# Mutating a minibinder against IMP cyclohydrolase

The target is IMP cyclohydrolase from Methanocaldococcus jannaschii: MYIGRFLVVGKTKEGKPFAAYRVSSRSFPNREAKKMDDNTVAIIPKDLNEMFKNPYITYNCIKVIDKTIVVSNGTHTDFIAEKLHFGKRDALAYVLAVMDYEKDDYKTPRIAAILDENECYMGYVAHDDIRVKKVELKDGKGYYLGVYNACKIDENQIIDIKGETAEEIADYILNYEEFEHPVACAVAVIDKDGIKIATKGK

The starting binder has 80 residues: GNLEKLRAKSREKLQEIEDIVRDLKENGPEDTEFEKLAARLEMKAIFSTQKITARLVLEETGSDGDKEVRGLLAQMEALL

Folding the sequences together gives this model.
Amino acid sequence: MYIGRFLVVGKTKEGKPFAAYRVSSRSFPNREAKKMDDNTVAIIPKDLNEMFKNPYITYNCIKVIDKTIVVSNGTHTDFIAEKLHFGKRDALAYVLAVMDYEKDDYKTPRIAAILDENECYMGYVAHDDIRVKKVELKDGKGYYLGVYNACKIDENQIIDIKGETAEEIADYILNYEEFEHPVACAVAVIDKDGIKIATKGK
Amino acid sequence: GNLEKLRAKSREKLQEIEDIVRDLKENGPEDTEFEKLAARLEMKAIFSTQKITARLVLEETGSDGDKEVRGLLAQMEALL
Repeated sequence: MYIGRFLVVGKTKEGKPFAAYRVSSRSFPNREAKKMDDNTVAIIPKDLNEMFKNPYITYNCIKVIDKTIVVSNGTHTDFIAEKLHFGKRDALAYVLAVMDYEKDDYKTPRIAAILDENECYMGYVAHDDIRVKKVELKDGKGYYLGVYNACKIDENQIIDIKGETAEEIADYILNYEEFEHPVACAVAVIDKDGIKIATKGK
Repeated sequence: GNLEKLRAKSREKLQEIEDIVRDLKENGPEDTEFEKLAARLEMKAIFSTQKITARLVLEETGSDGDKEVRGLLAQMEALL
């Protein structure tokens, strides 16, 4: 099943909340997830010349602000992080409504999530729908939200999660074979010692 | 090389932001608050992508002290 760029929010079997983002792409396979600092992961092209051609292939996909994780498929990561003082629901609602879907040829949805140790919200904006919802995370499970054929917040869009560390979860999600064309994955996990970030690429 | 491309792209992105600022000034009384907010986030998105691009290219070329790129980024930020 090809669902494009997607995020996962969930808990490890030990109950550690996490967010993951996976780039799956037929059109732009030469991308990587790069940890820019201890609190930031960007999606960037492997060939820097591509940075000059397309505005939608270079962006932060994960930002950590204090004890809160923001994950998204575009530049709205930054603006959601700036608006966290609105509260999680309203930060998502405001930024998604104002930025709207990506103005590319495919009208690609914007997807996002915000979580800390206590709460998780998911949201998206597509050409025909916009939603923000609080989700209840379950040990060993992940809810996914993808830009193609999976752009909805639905309790049946759930997968089993393996791994406890950010690196183990990133490897698992990058290689999750039911979703096609993996390119790169980034994960942030909330642990007792702080939030840990890992990236994996094909 | 890539430093020259970065300088050119940075000038282009500054011009894009300046054009949005000009449009806001000329059309401001006619725009809704929602339209004004969308234009502001568009400028911030242009700047956000250009900051990532500049960091990576300046690191690759050993040119993280380049005054032209730093000056262009500062001008973009001042317009936000």

The binder's first helix rests on the target's Phe52. Its second runs from a hydrophobic target patch around Phe79 and Val98, past Asp78, to another around Ile44 and Met51.

All structures here are computed models, and all binding outcomes are predictions drawn from them. Each step mutates the parent sequence, meaning the best binder so far.

## Step 1: Leucine 56 to valine

Problem: Does the leucine 56 to valine variant lose affinity for the target?

Solution: Yes, predicted affinity falls sharply. Leu56 lies against the target's Lys34, Ile44 and Met51, and with the shorter valine the binder cannot be placed reliably. This parent sequence may depend on leucine's reach, and it stays unchanged.

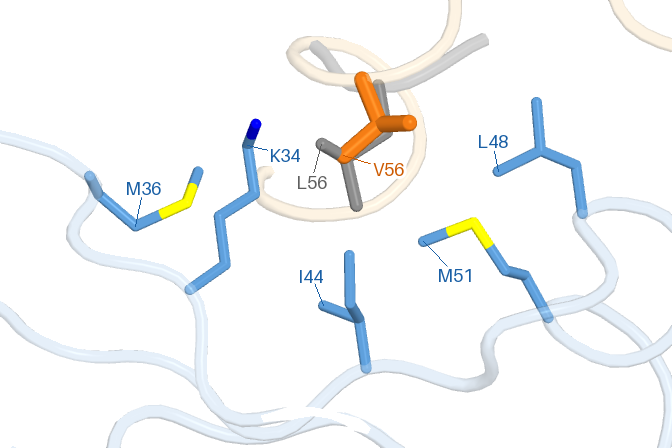
Leucine 56 (gray) to valine (orange), with target residues including Lys34, Ile44 and Met51 in blue. Only one of the repeated predictions is pictured each time, with dashes for its possible hydrogen bonds; a bond that most other predictions lack is treated as absent in the text.

## Step 2: Arginine 55 to tryptophan, glutamate 60 to leucine

Problem: What's the likely effect of arginine 55 to tryptophan with glutamate 60 to leucine?

Solution: Likely a large loss in binding. Arg55 hydrogen-bonds to the backbone of target Met36, and Glu60 touches target Leu48. The variant has no dependable binding mode, so neither mutation can be singled out. Both are dropped.

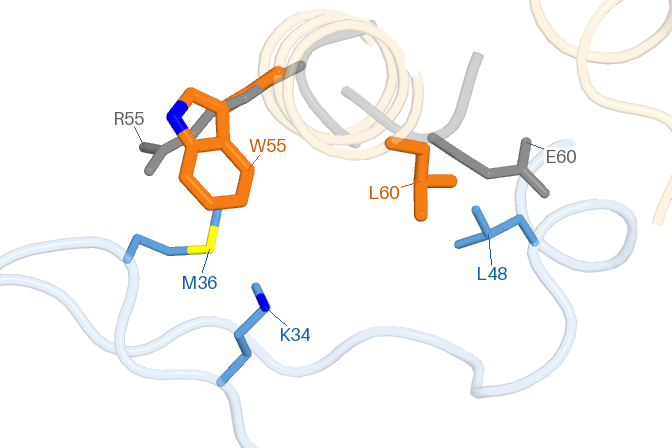
Arginine 55 to tryptophan and glutamate 60 to leucine, with target Lys34, Met36 and Leu48.

## Step 3: Lysine 9 to isoleucine

Problem: Does lysine 9 to isoleucine give the target a stronger partner than the parent sequence?

Solution: No, an equivalent one is predicted. Isoleucine keeps lysine's contact with target Phe52 but cannot hydrogen-bond to its backbone, which suggests that bond is dispensable. The parent sequence stands.

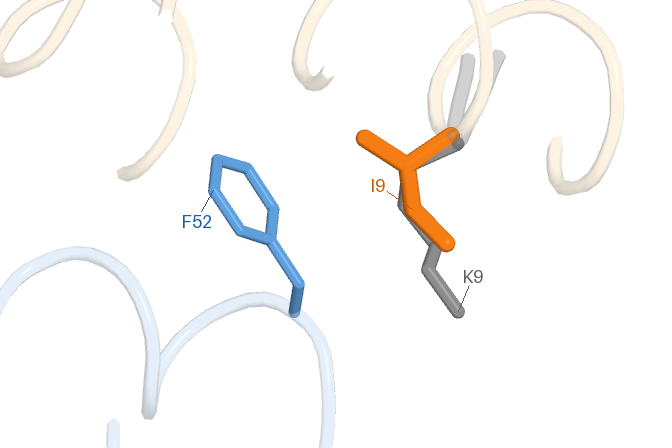
Lysine 9 to isoleucine, beside target Phe52.

## Step 4: Asparagine 2 to leucine, lysine 9 to histidine

Problem: Do asparagine 2 to leucine and lysine 9 to histidine damage the interface?

Solution: No, they likely benefit binding. Asn2 only grazes the target's Leu48, Asn49 and Phe52, whereas Leu2 settles against all three. His9 stays on target Phe52 without lysine's backbone bond. Covering more hydrophobic surface plausibly helps, though neither mutation is tested alone. Both are carried forward.

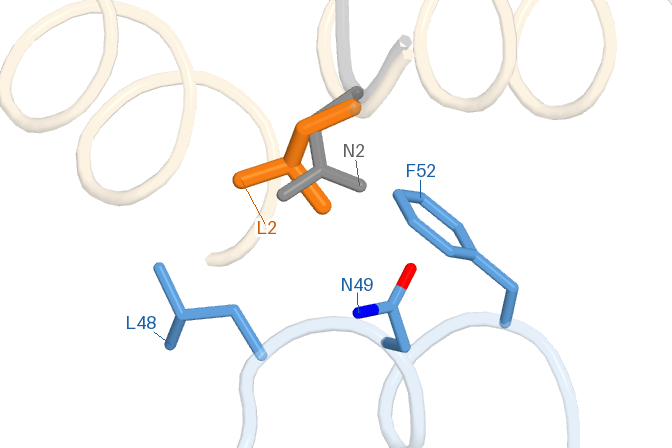
Asparagine 2 to leucine, with target Leu48, Asn49 and Phe52.

## Step 5: Threonine 53 to leucine

Problem: Does threonine 53 to leucine strengthen binding?

Solution: No, predicted binding gets slightly weaker. Either side chain touches target Met51 and Phe52. The binder picks up contacts with target Thr75 and Pro55, but its Leu2 leaves target Asn49, so the extra bulk may shift the fit. Threonine stays.

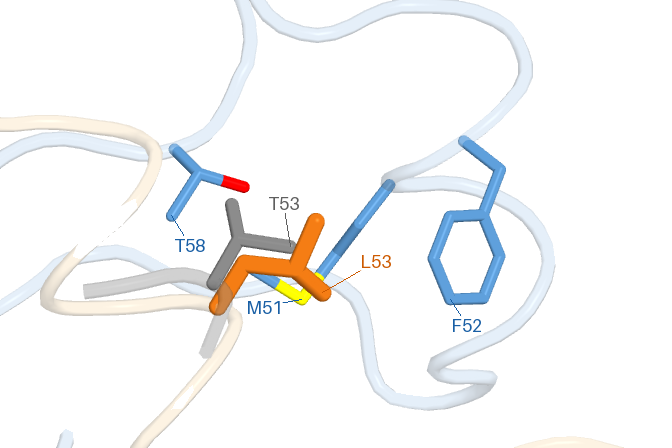
Threonine 53 to leucine, with target Met51, Phe52 and Thr58.

## Step 6: Alanine 45 to serine, threonine 53 to isoleucine

Problem: How do alanine 45 to serine and threonine 53 to isoleucine look for binding?

Solution: Unremarkable, with predicted binding about unchanged. Ser45 remains on target Phe79 and adds a hydrogen bond to target Thr75, while Ile53 keeps threonine's partners. However, the binder's Leu2 and Leu56 lose target Phe52 and Leu48, respectively. Gains and losses may cancel, and the pair is not kept.

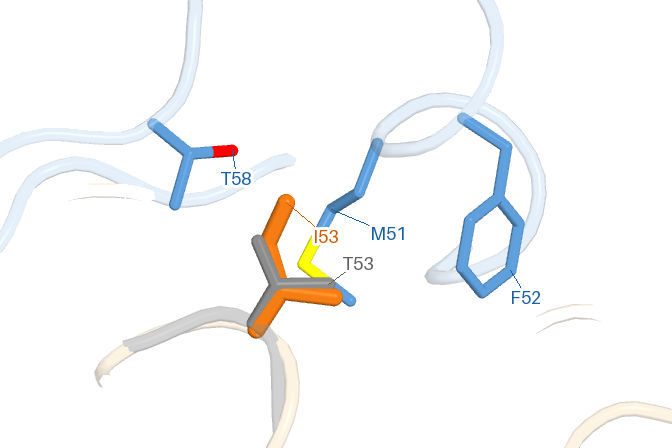
Threonine 53 to isoleucine, with target Met51, Phe52 and Thr58.

## Step 7: Leucine 56 to valine

Problem: Does the current parent sequence lose affinity with leucine 56 to valine?

Solution: No, it gains a little predicted affinity. Valine gives up target Met36 but retains Lys34, Ile44, Leu48 and Met51. Binder Thr49 now rests on target Thr58 and recovers a hydrogen bond to its backbone, lost in step 4. Valine is carried forward.

The same mutation is very costly in step 1, where only binder positions 2 and 9 differ. Perhaps a better-seated first helix makes the smaller side chain affordable.

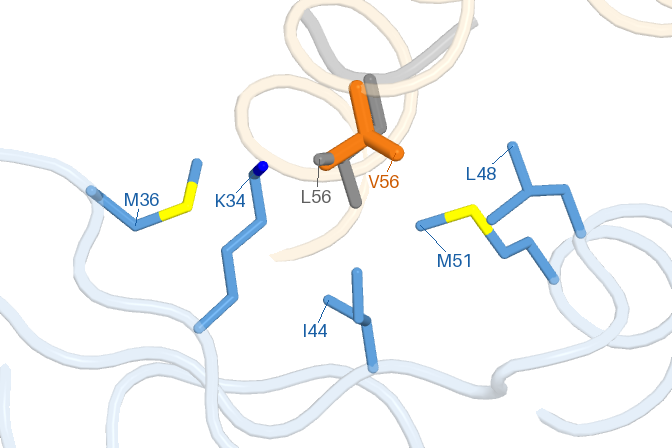
Leucine 56 to valine, with target Lys34, Met36, Ile44, Leu48 and Met51.

## Step 8: Alanine 45 to phenylalanine, arginine 55 to leucine, valine 56 to threonine

Problem: What's the likely effect of combining alanine 45 to phenylalanine, arginine 55 to leucine and valine 56 to threonine?

Solution: Likely a severe loss in binding. No reliable complex emerges, so the causes are conjecture. A ring may crowd target Thr75 and Phe79, leucine cannot replace arginine's bond to target Met36, and threonine brings a hydroxyl into mostly nonpolar surroundings. None is kept.

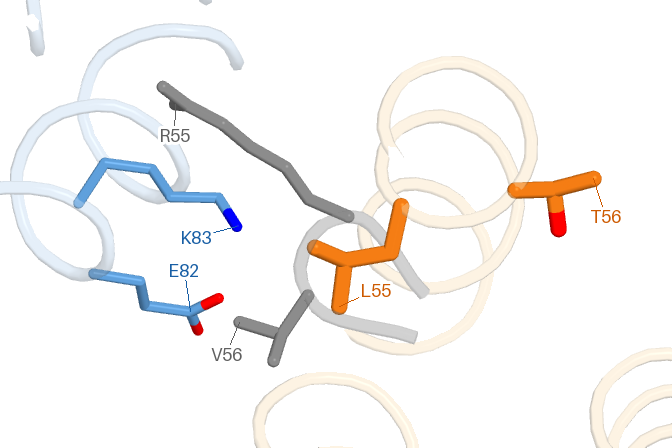
Valine 56 to threonine and arginine 55 to leucine, with the old binder overlaid on the new pose near target Glu82 and Lys83.

## Step 9: Glutamate 59 to tryptophan

Problem: Does glutamate 59 to tryptophan give the target a stronger partner?

Solution: No, a far weaker one is predicted. Glu59 merely brushes target Lys34, yet with tryptophan the binder's placement becomes uncertain. So faint a contact does not explain the loss. Glutamate stays.

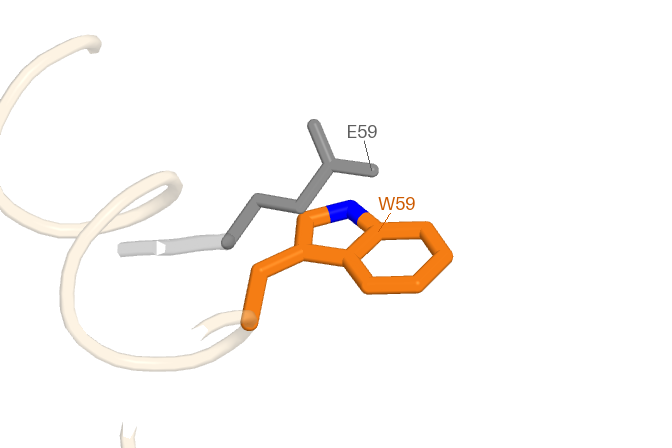
Glutamate 59 to tryptophan, with the old binder overlaid on the new pose and no target residue near enough to draw.

## Step 10: Histidine 9 to valine, leucine 37 to tryptophan

Problem: Can you tell whether histidine 9 to valine with leucine 37 to tryptophan damages the interface?

Solution: Yes, binding likely suffers. Val9 still meets target Phe52. Trp37 trades leucine's contacts with target Tyr94 and Val98 for Lys83, Val95 and a hydrogen bond to Glu82. Nearby, binder Phe34 and Leu41 lose target Ala97 and Met99, respectively, while other contacts form. The large ring may force a poorer fit, and both mutations are dropped.

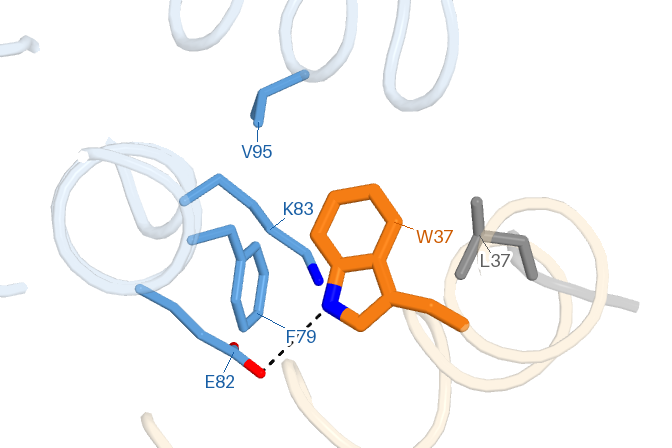
Leucine 37 to tryptophan, with the old binder overlaid on the new pose near target Phe79, Glu82, Lys83 and Val95.

## Step 11: Lysine 5 to phenylalanine

Problem: Does lysine 5 to phenylalanine strengthen binding?

Solution: No, predicted binding gets much weaker. Lys5 lies on target Phe52 and hydrogen-bonds to target Asn49, while the variant finds no convincing placement. Phenylalanine cannot supply that bond, which may be why. Lysine stays.

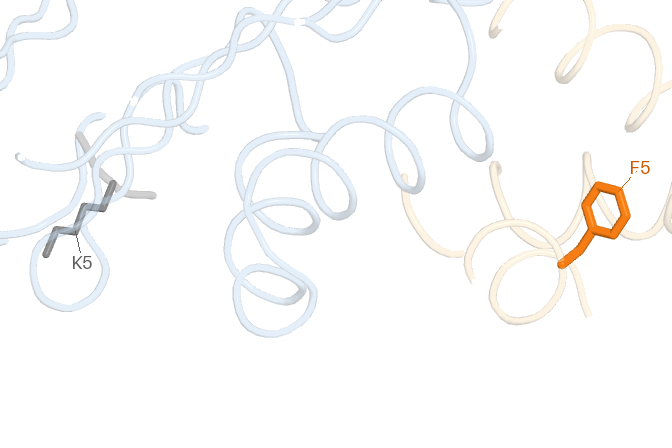
Lysine 5 to phenylalanine, with the old binder overlaid on the new pose and no target residue within drawing range.

## Step 12: Histidine 9 to aspartate, leucine 37 to glutamate, leucine 41 to phenylalanine

Problem: How do histidine 9 to aspartate, leucine 37 to glutamate and leucine 41 to phenylalanine look together?

Solution: Unremarkable, with little change in predicted binding. All three positions keep their partners. Glu37 adds a hydrogen bond to target Tyr94, and Phe41 reaches the same residue, while binder Ala45 loses target Thr75. Individual effects could offset each other. The parent sequence stands.

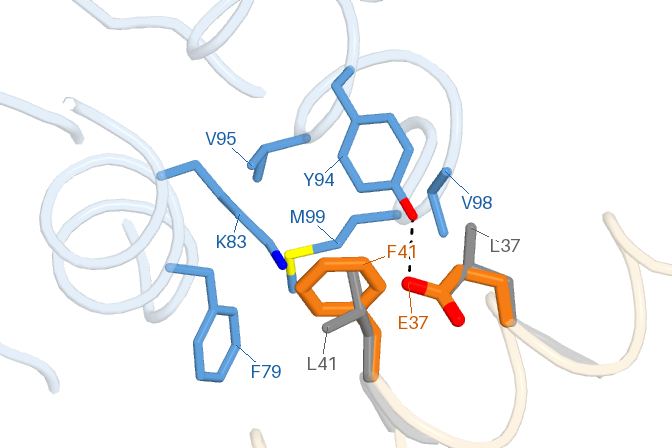
Leucine 41 to phenylalanine and leucine 37 to glutamate, with target residues including Phe79, Tyr94, Val98 and Met99.

## Step 13: Lysine 5 to isoleucine, isoleucine 52 to tyrosine, arginine 55 to tryptophan

Problem: Is affinity lost with lysine 5 to isoleucine, isoleucine 52 to tyrosine and arginine 55 to tryptophan?

Solution: Yes, predicted affinity drops steeply. Ile5 and Trp55 still touch the target but lose the hydrogen bonds to its Asn49 and Met36. Tyr52 bonds to target Asn60 and Asp78 but abandons Thr58 and Tyr59, and binder Phe34 leaves target Ala97 and Val98. The new polar contacts apparently cannot repay these losses. All three mutations are dropped.

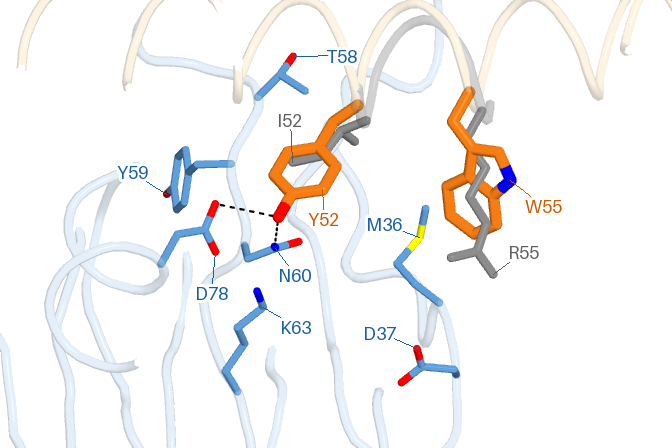
Isoleucine 52 to tyrosine and arginine 55 to tryptophan, with target residues including Met36, Thr58, Asn60 and Asp78.

## Step 14: Leucine 37 to glutamate, alanine 45 to serine, arginine 70 to histidine

Problem: What's the likely effect of leucine 37 to glutamate, alanine 45 to serine and arginine 70 to histidine?

Solution: Likely a slight gain in binding. Glu37 preserves contact with target Tyr94 and Val98 and hydrogen-bonds to the tyrosine. Ser45 stays on target Phe79 and bonds to Thr75, which alanine only touches. Position 70, on the binder's third helix, has no lasting target contact before or after. Adding bonds while preserving packing may help, though no mutation is isolated. All three are carried forward.

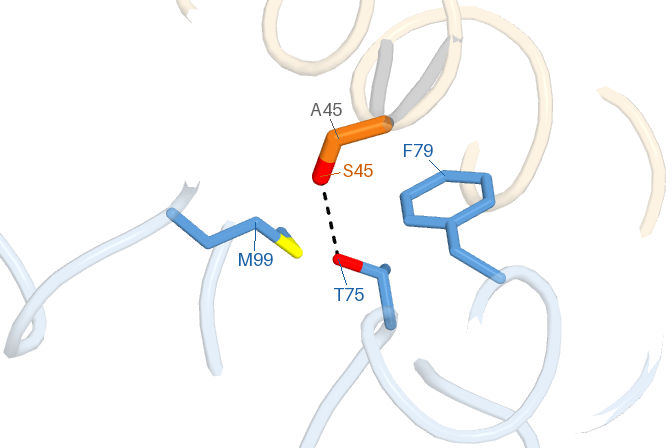
Alanine 45 to serine, with target Thr75, Phe79 and Met99.

## Step 15: Leucine 41 to phenylalanine

Problem: Does leucine 41 to phenylalanine alone give the target a stronger partner?

Solution: No, an equivalent one is expected. The ring adds target Tyr94 to leucine's partners, Phe79, Val98 and Met99. Binder Lys44 also approaches target Lys83, and these like charges may offset any benefit. Leucine stays.

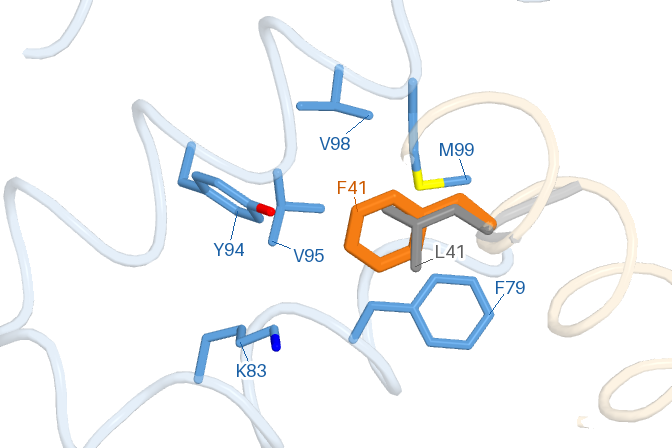
Leucine 41 to phenylalanine, with target residues including Phe79, Lys83, Tyr94 and Met99.

## What this target wants from a binder

The best design comes from step 14 and is predicted to bind far better than the start: GLLEKLRAHSREKLQEIEDIVRDLKENGPEDTEFEKEAARLEMKSIFSTQKITARVVLEETGSDGDKEVHGLLAQMEALL

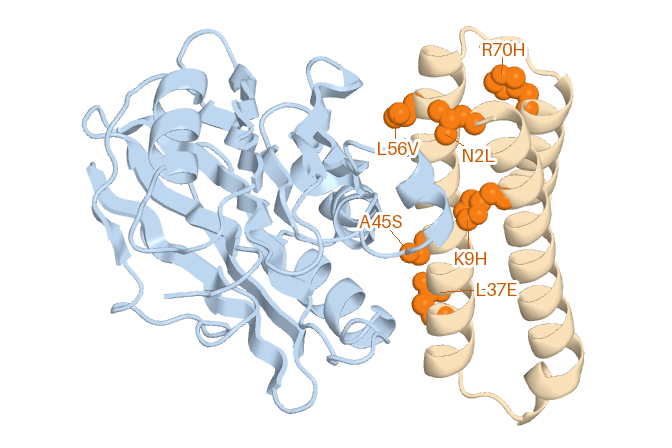
The final complex, with the target pale blue, the binder pale orange and side chains that differ from the start as orange spheres.

This binder carries the new residues Leu2, His9, Glu37, Ser45, Val56 and His70. On its first helix, the predictions favor covering target Phe52 with Leu2 and Leu6 and keeping Lys5 for its bond to target Asn49. Binder position 9 appears more tolerant.

Along the second helix, they favor hydrophobic Phe34 and Leu41 on the target's Val98 patch, and Ile52 and Val56 toward the other end, although valine's advantage depends on the surrounding sequence. Threonine is slightly preferred to leucine at binder position 53. The favored polar residues each have a partner: Glu37 with target Tyr94, Lys44 with target Glu82, Ser45 with target Thr75, Ser48 with target Asp78, and Thr49 and Arg55 with the backbones of target Thr58 and Met36.

The predictions argue against hydrophobic replacements for binder Lys5 or Arg55, though Arg55 is only ever mutated alongside other positions. They also give no reward for bulk: every variant with a new phenylalanine, tyrosine or tryptophan fares worse, except at position 41, where phenylalanine only breaks even.